Substitutions in a nanobody directed at a heavy-metal-associated domain

The target was a heavy-metal-associated domain-containing protein from Bacillota.

Target sequence: MQDRTEMNREEPEQTYGFTVVPGSGQDSSALQEKLRAMPGVTGAEVSELQGRVWVQAHGLARTVLEQAITQSGYEVTGCTDESGRD

Starting nanobody, numbered sequentially along the chain: EVQLVESGGGLVQAGGSLGLSCSASGLAVSDYVMGWYRQAPGKQREFVARIFLRGMTAYADTVKGRFTISRDNAKNTVYLQMNSLKPEDTAVYYCSSEYGTDPPYWGQGTLVTVSS

Backbone model:
Amino acid sequence: MQDRTEMNREEPEQTYGFTVVPGSGQDSSALQEKLRAMPGVTGAEVSELQGRVWVQAHGLARTVLEQAITQSGYEVTGCTDESGRD
Amino acid sequence: EVQLVESGGGLVQAGGSLGLSCSASGLAVSDYVMGWYRQAPGKQREFVARIFLRGMTAYADTVKGRFTISRDNAKNTVYLQMNSLKPEDTAVYYCSSEYGTDPPYWGQGTLVTVSS
């Protein structure tokens, strides 16, 4: 019980970039606000033009974030860890 | 033609501070995710810091809390403030445009040497 909560405080913050089909979603501002409201999310930015959703979080699985994006109507086609890849 | 020009590198003692600048021409830094990377001799280039379109930032774990990326859209310049420098921070530092170009644009690099 306690150790999972402590791990959230100490886990490295990860930044994920999700690729979405351009125009697949409903409202990019609404998605951005939904993501920013999720516990563990410290930042989120959506670029419909680039077909990208960036989410910064700690203690959250990639699949949880992906599910939030798809539940907002976006079709996700990929995800990358953007903390140190180029 | 797009150019990214880094400046501000030099020799600094461990525990010291140094500020890097990346001046851009031919692109607006406000339109791109901009980043700093570094490459030490004999090592792979590694991510340092990134600033997203609306000001969200990300940092490598090894620099978090010590380095700060920022951007001045009016000067078309990206900055990396480096505090509490360690010898392990010695590297050539590169500015990059990310996402929205393929391939990304890169600067020529600026050398930072941290003496122990």

All structures and outcomes described here were predicted by computation, and none was measured experimentally.

The first step made the substitution M56I in the nanobody's CDR2, and the variant underperformed in silico. Isoleucine is branched and less flexible than methionine, but neither design had a reliable pose, so contacts could not explain the difference.

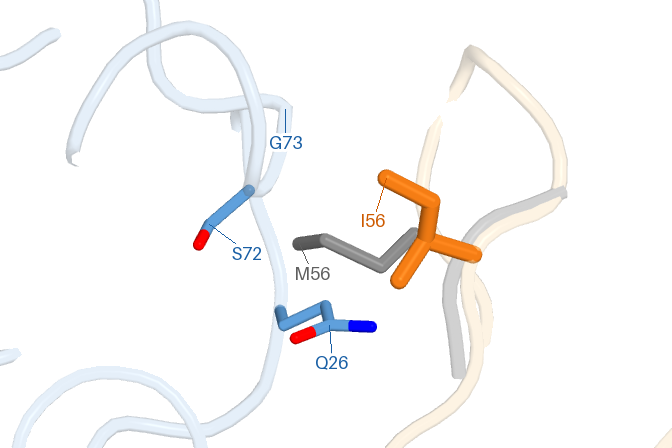
M56I near target Q26, S72 and G73, with the old binder laid onto the new pose (old side chain gray, new one orange, target residues blue). Only one of the repeated predictions is pictured each time, with dashes for its possible hydrogen bonds; the description keeps to bonds found in a majority of the models.

Next, V33W in CDR1 was combined with R50Y in CDR2, leaving predicted affinity about the same. Two aromatic side chains were added and a positive charge removed, yet the placement on the target stayed uncertain. The starting design remained the template.

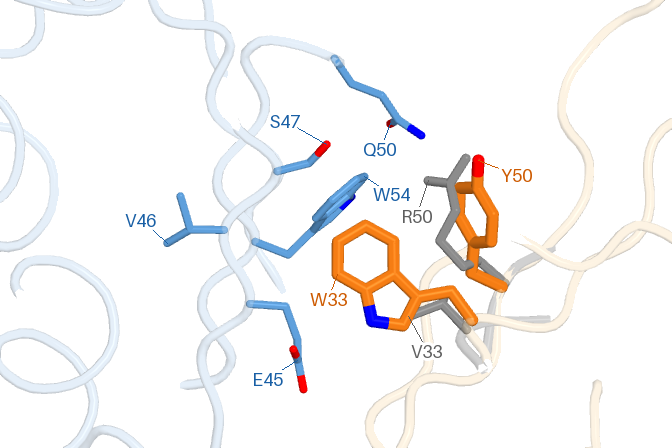
V33W and R50Y with target E45, Q50 and W54, the old binder laid onto the new pose.

R54N, in CDR2, was predicted to weaken binding. It exchanged a long, charged side chain for a short amide, with no dependable pose to show why this mattered.

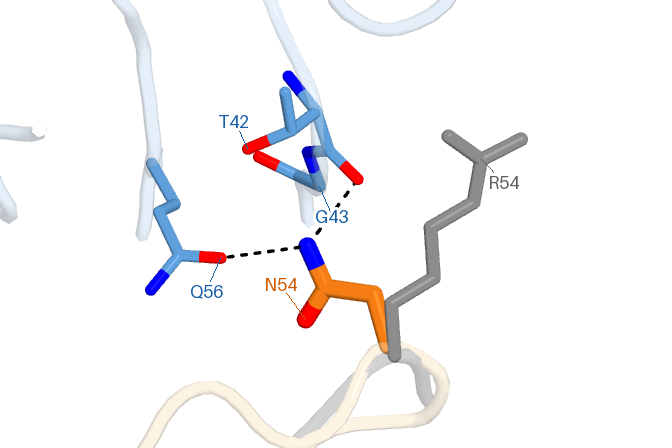
R54N with target T42, G43 and Q56, the old binder laid onto the new pose.

The CDR2 substitution F52L was expected to reduce affinity. Leucine kept the hydrophobic character but gave up the flat ring, although the unresolved binding mode prevented linking this to any contact.

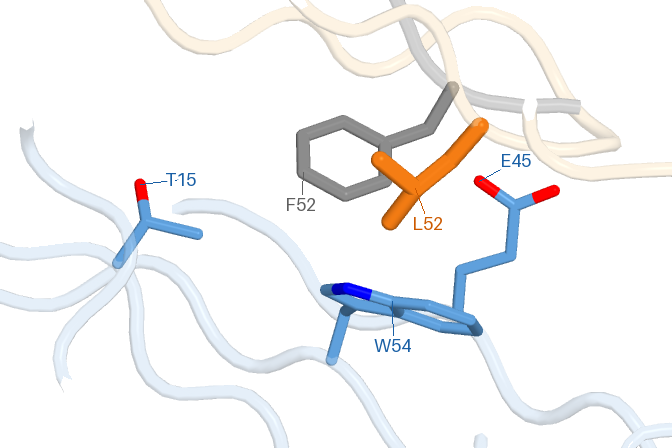
F52L with target T15, E45 and W54.

With R50S, the nanobody underperformed in silico. Serine removed both the reach and the charge of arginine, and again no partner on the target could be assigned.

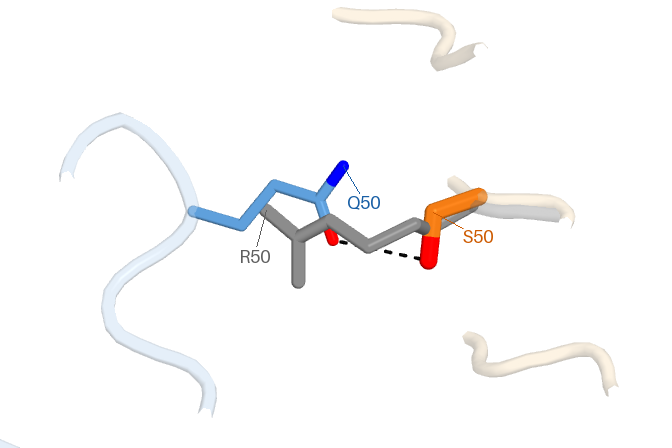
R50S near target Q50, the old binder laid onto the new pose.

Pairing F52N with Y99R in CDR3 was predicted to weaken binding. Two aromatic residues became polar at once and the pose remained unsettled, so neither could be singled out. The template was still the starting sequence.

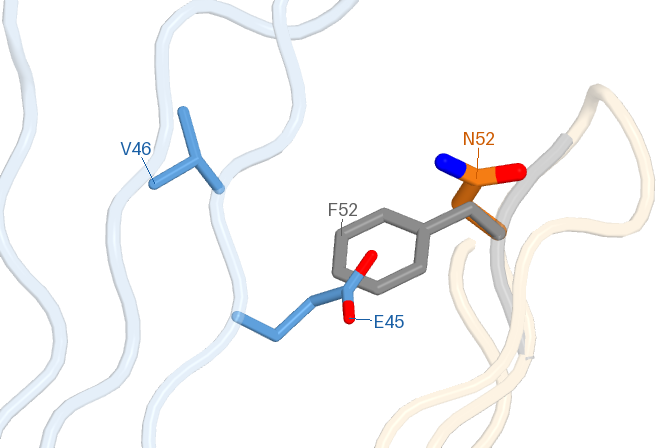
F52N with target E45 and V46, the old binder laid onto the new pose.

R54F was expected to enhance affinity, and the variant became the template. A confident pose now emerged, in which nanobody F54 lay against E45 on a target strand and hydrogen-bonded to it through the backbone. Since arginine could have paired with this glutamate, and asparagine had fared worse still, the position appeared to benefit more from a broad nonpolar surface than from charge or polarity.

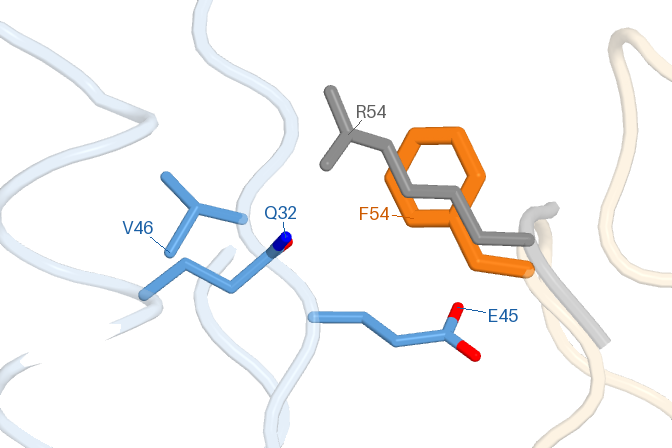
R54F with target Q32, E45 and V46.

The following step combined F54A and M56A, which was predicted to weaken binding severely. In the template, nanobody M56 had rested against target G43, E45, W54 and Q56, and both substituted residues had made backbone hydrogen bonds to E45. With the two alanines, the pose was no longer reliable. Alanine can make the same backbone bonds, so the lost side-chain packing was the likelier cause, though the share of each residue was unknown.

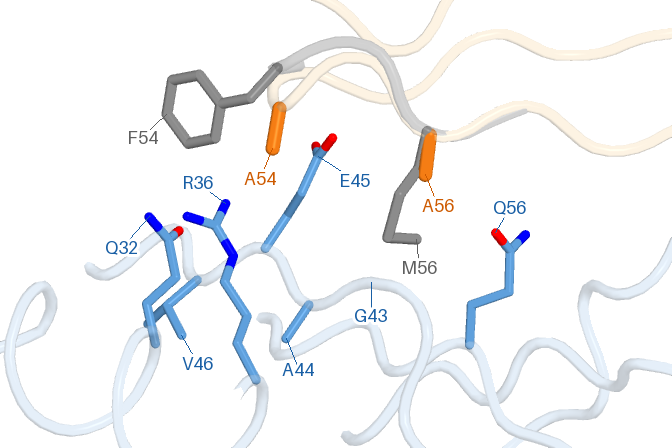
F54A and M56A with target G43, E45 and Q56, the variant laid onto the earlier design's pose.

G55Y and A58P, both in CDR2, together outperformed the template in silico and were carried forward. Nanobody Y55 kept glycine's backbone bond to target E45, and added packing against R36 and G43 and hydrogen bonds to R36 and the A44 backbone. P58 settled against target T15, which alanine had only grazed.

Elsewhere, nanobody R50 formed a salt bridge with target E82, while Y99 moved from target R52 and W54 to Q50, which also accepted a contact from G100, a backbone hydrogen bond. Nanobody T57 lost its backbone bond to target Q56. The gain could not be assigned to either substitution.

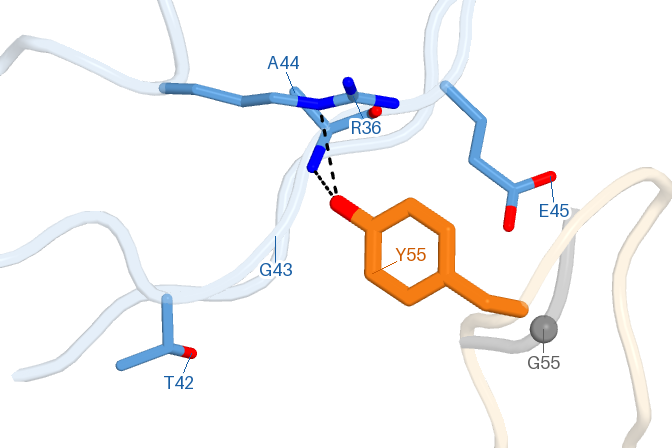
G55Y with target R36, G43, A44 and E45.

A28T in CDR1, the reversion Y55G and E98R in CDR3 were then introduced together. They were predicted to strengthen binding and gave the next template. Nanobody residue 28 made no stable contact in either form, and G55 retained only the backbone bond to target E45. Whereas E98 had merely brushed target Q50, R98 formed a salt bridge with E82, despite lying near the like-charged target R52. Nanobody F52 also gained packing against E82. The new charge pair was a plausible source of the gain, but was not tested alone. The tyrosine's contacts were evidently dispensable in this combination.

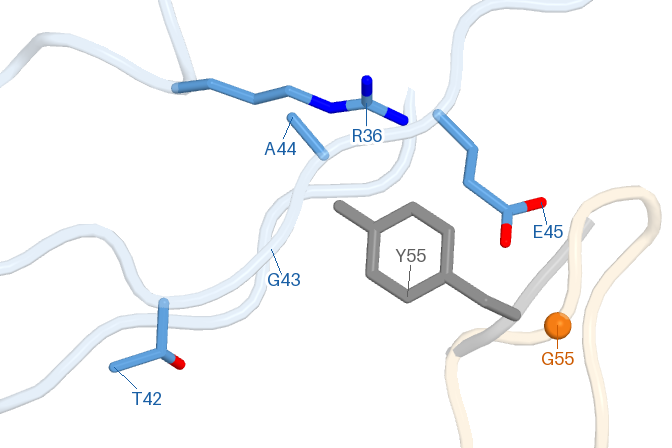
Y55G with target R36, G43, A44 and E45.

M56N was expected to reduce affinity sharply. The methionine had spanned target G43, A44, E45, W54 and Q56 and made a backbone bond to E45, whereas the asparagine variant had no dependable pose. Together with the isoleucine and alanine results, this suggested that the site suited a long, flexible, nonpolar side chain.

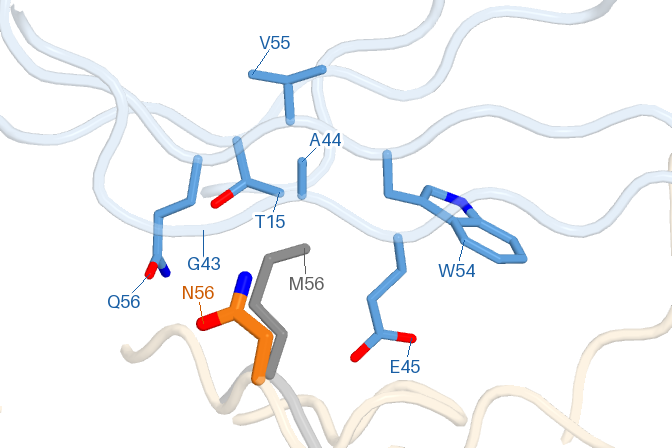
M56N with target G43, E45, W54 and Q56, the variant laid onto the earlier design's pose.

In CDR3, G100E underperformed by a wide margin in silico. The glutamate kept the backbone bond to target Q50 and packed against that residue, while nanobody T101 gained contact with target R52. However, the bridge from nanobody R50 to target E82 disappeared, as did the packing of F52 on target E82 and of P58 on target T15. The long, charged side chain may have shifted the nanobody at the expense of its CDR2 contacts.

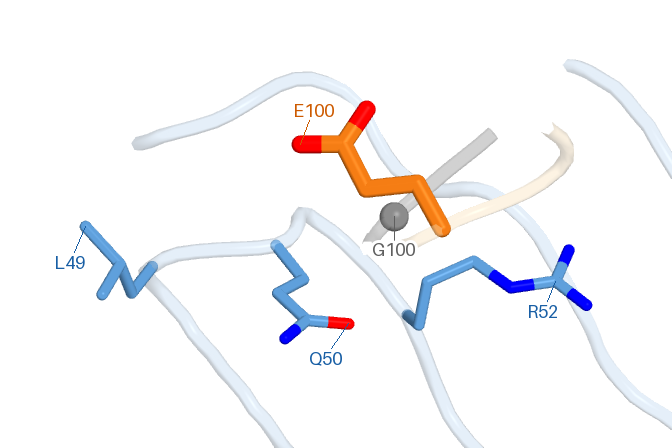
G100E with target L49, Q50 and R52.

The CDR2 substitution T57Y was predicted to weaken binding. Threonine and tyrosine both made only marginal contact with target Q56, so the contacts did not explain the loss.

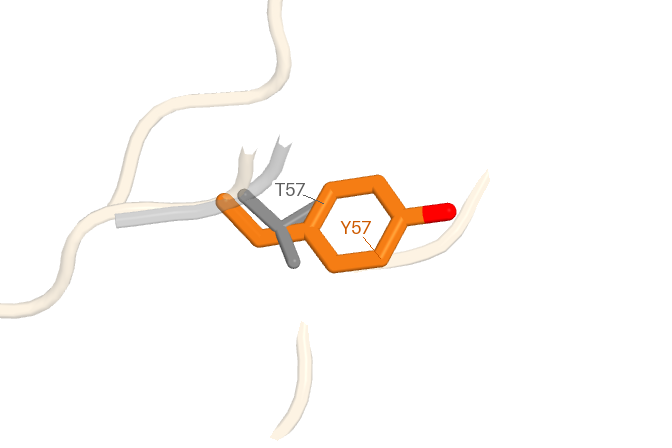
T57Y, with no target residue close enough to be drawn.

The reversion P58A was expected to enhance affinity and was adopted into the template. Alanine only grazed target T15, Q56 and E82, giving up proline's firmer packing on T15, but neighbouring nanobody T57 recovered its backbone bond to target Q56. Proline may have restrained the backbone in a way that cost more than its packing contributed.

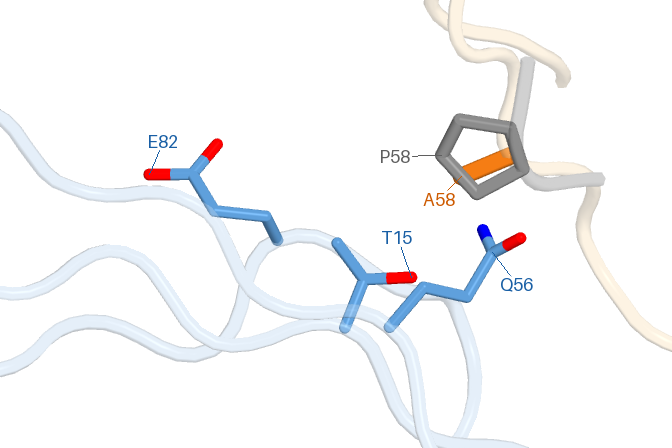
P58A with target T15, Q56 and E82.

For F52Y with the CDR3 substitutions Y99N and T101E, the prediction was much weaker binding. Nanobody Y52 still lay against target T15 and W54, but hydrogen-bonded to E82 instead of packing on it. N99 likewise traded packing on target Q50 for a hydrogen bond. E101 replaced threonine's packing on target T19 with a hydrogen bond and formed a salt bridge with target R52.

Nanobody Y37 reached target D86, and R50 bonded to the target's R85 backbone but lost its bridge to E82. The new polar contacts, which must compete with water, apparently failed to repay the lost packing and charge pair.

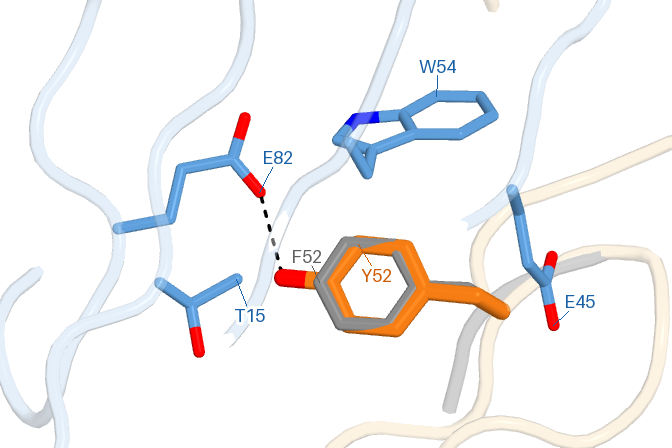
F52Y with target T15, E45, W54 and E82.

F54Y with G100S left predicted affinity essentially unchanged, and the template was retained. Nanobody Y54 reproduced phenylalanine's contacts with target E45. S100 kept the backbone bond to target Q50 and added packing and a further hydrogen bond there, while T101 met target R52. Barring opposing effects, either aromatic ring seemed acceptable at nanobody position 54, and a small neutral side chain at 100.

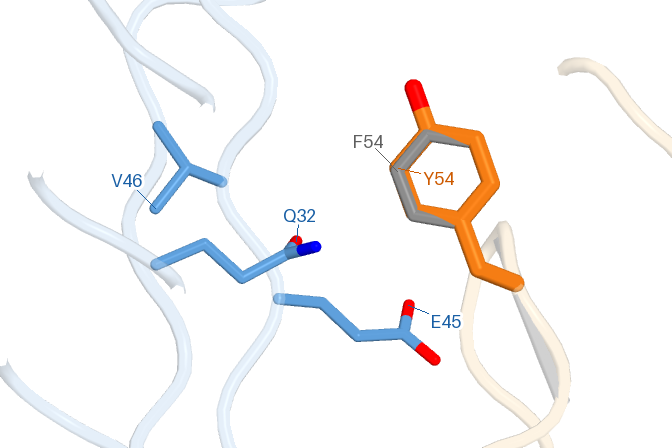
F54Y with target Q32, E45 and V46.

Combining F52W, T57L and Y99N was expected to reduce affinity greatly. Nanobody W52 kept contact with target T15 and W54 but packed on E45 in place of E82. L57 preserved the backbone bond to target Q56, while N99 scarcely reached target Q50, on which tyrosine had rested.

Nanobody Y37 and T101 gained packing on target D86 and R52, respectively, and R98 moved clear of target R52. Against this, nanobody F47 left target S83 and the R50 bridge to target E82 broke again. The larger ring may have displaced that pair, but the three substitutions were not separated.

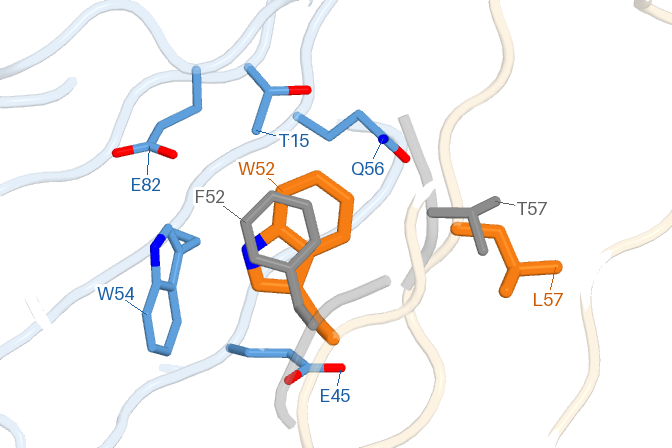
F52W and T57L with target T15, E45, W54, Q56 and E82.

The best design overall was the template produced by P58A. It carried A28T, R54F and E98R, had a confident predicted interface, and far outperformed the starting nanobody in silico.

Final sequence: EVQLVESGGGLVQAGGSLGLSCSASGLTVSDYVMGWYRQAPGKQREFVARIFLFGMTAYADTVKGRFTISRDNAKNTVYLQMNSLKPEDTAVYYCSSRYGTDPPYWGQGTLVTVSS

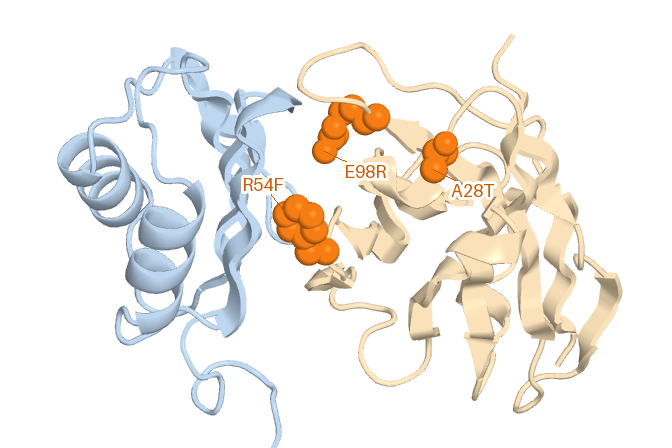
The final complex, with the target pale blue, the binder pale orange and side chains differing from the start shown as orange spheres.

The predictions favored a binder whose CDR2 lay along the target's strands, with backbone hydrogen bonds from nanobody residues 53 to 56 to target E45 and from T57 to target Q56. This arrangement was best served by an aromatic residue at 54, methionine at 56 and phenylalanine at 52, with V33 and L53 also covering target W54. Around the target's C-terminal loop, the favored design placed R50 and R98 against E82, and framework residues F47 against S83 and G84 and D61 against R85. Target Q50 was held by nanobody Y99 and the backbones of D31 and G100, while T101 rested on target T19.

The predictions disfavored shortening or branching the side chain at nanobody position 56, and placing tyrosine at 57, proline at 58 or glutamate at 100. Every replacement of F52 or Y99 accompanied weaker predicted binding, although only F52L was examined alone. Additional contacts were a poor guide to predicted affinity, particularly when they came at the cost of the salt bridge between nanobody R50 and target E82.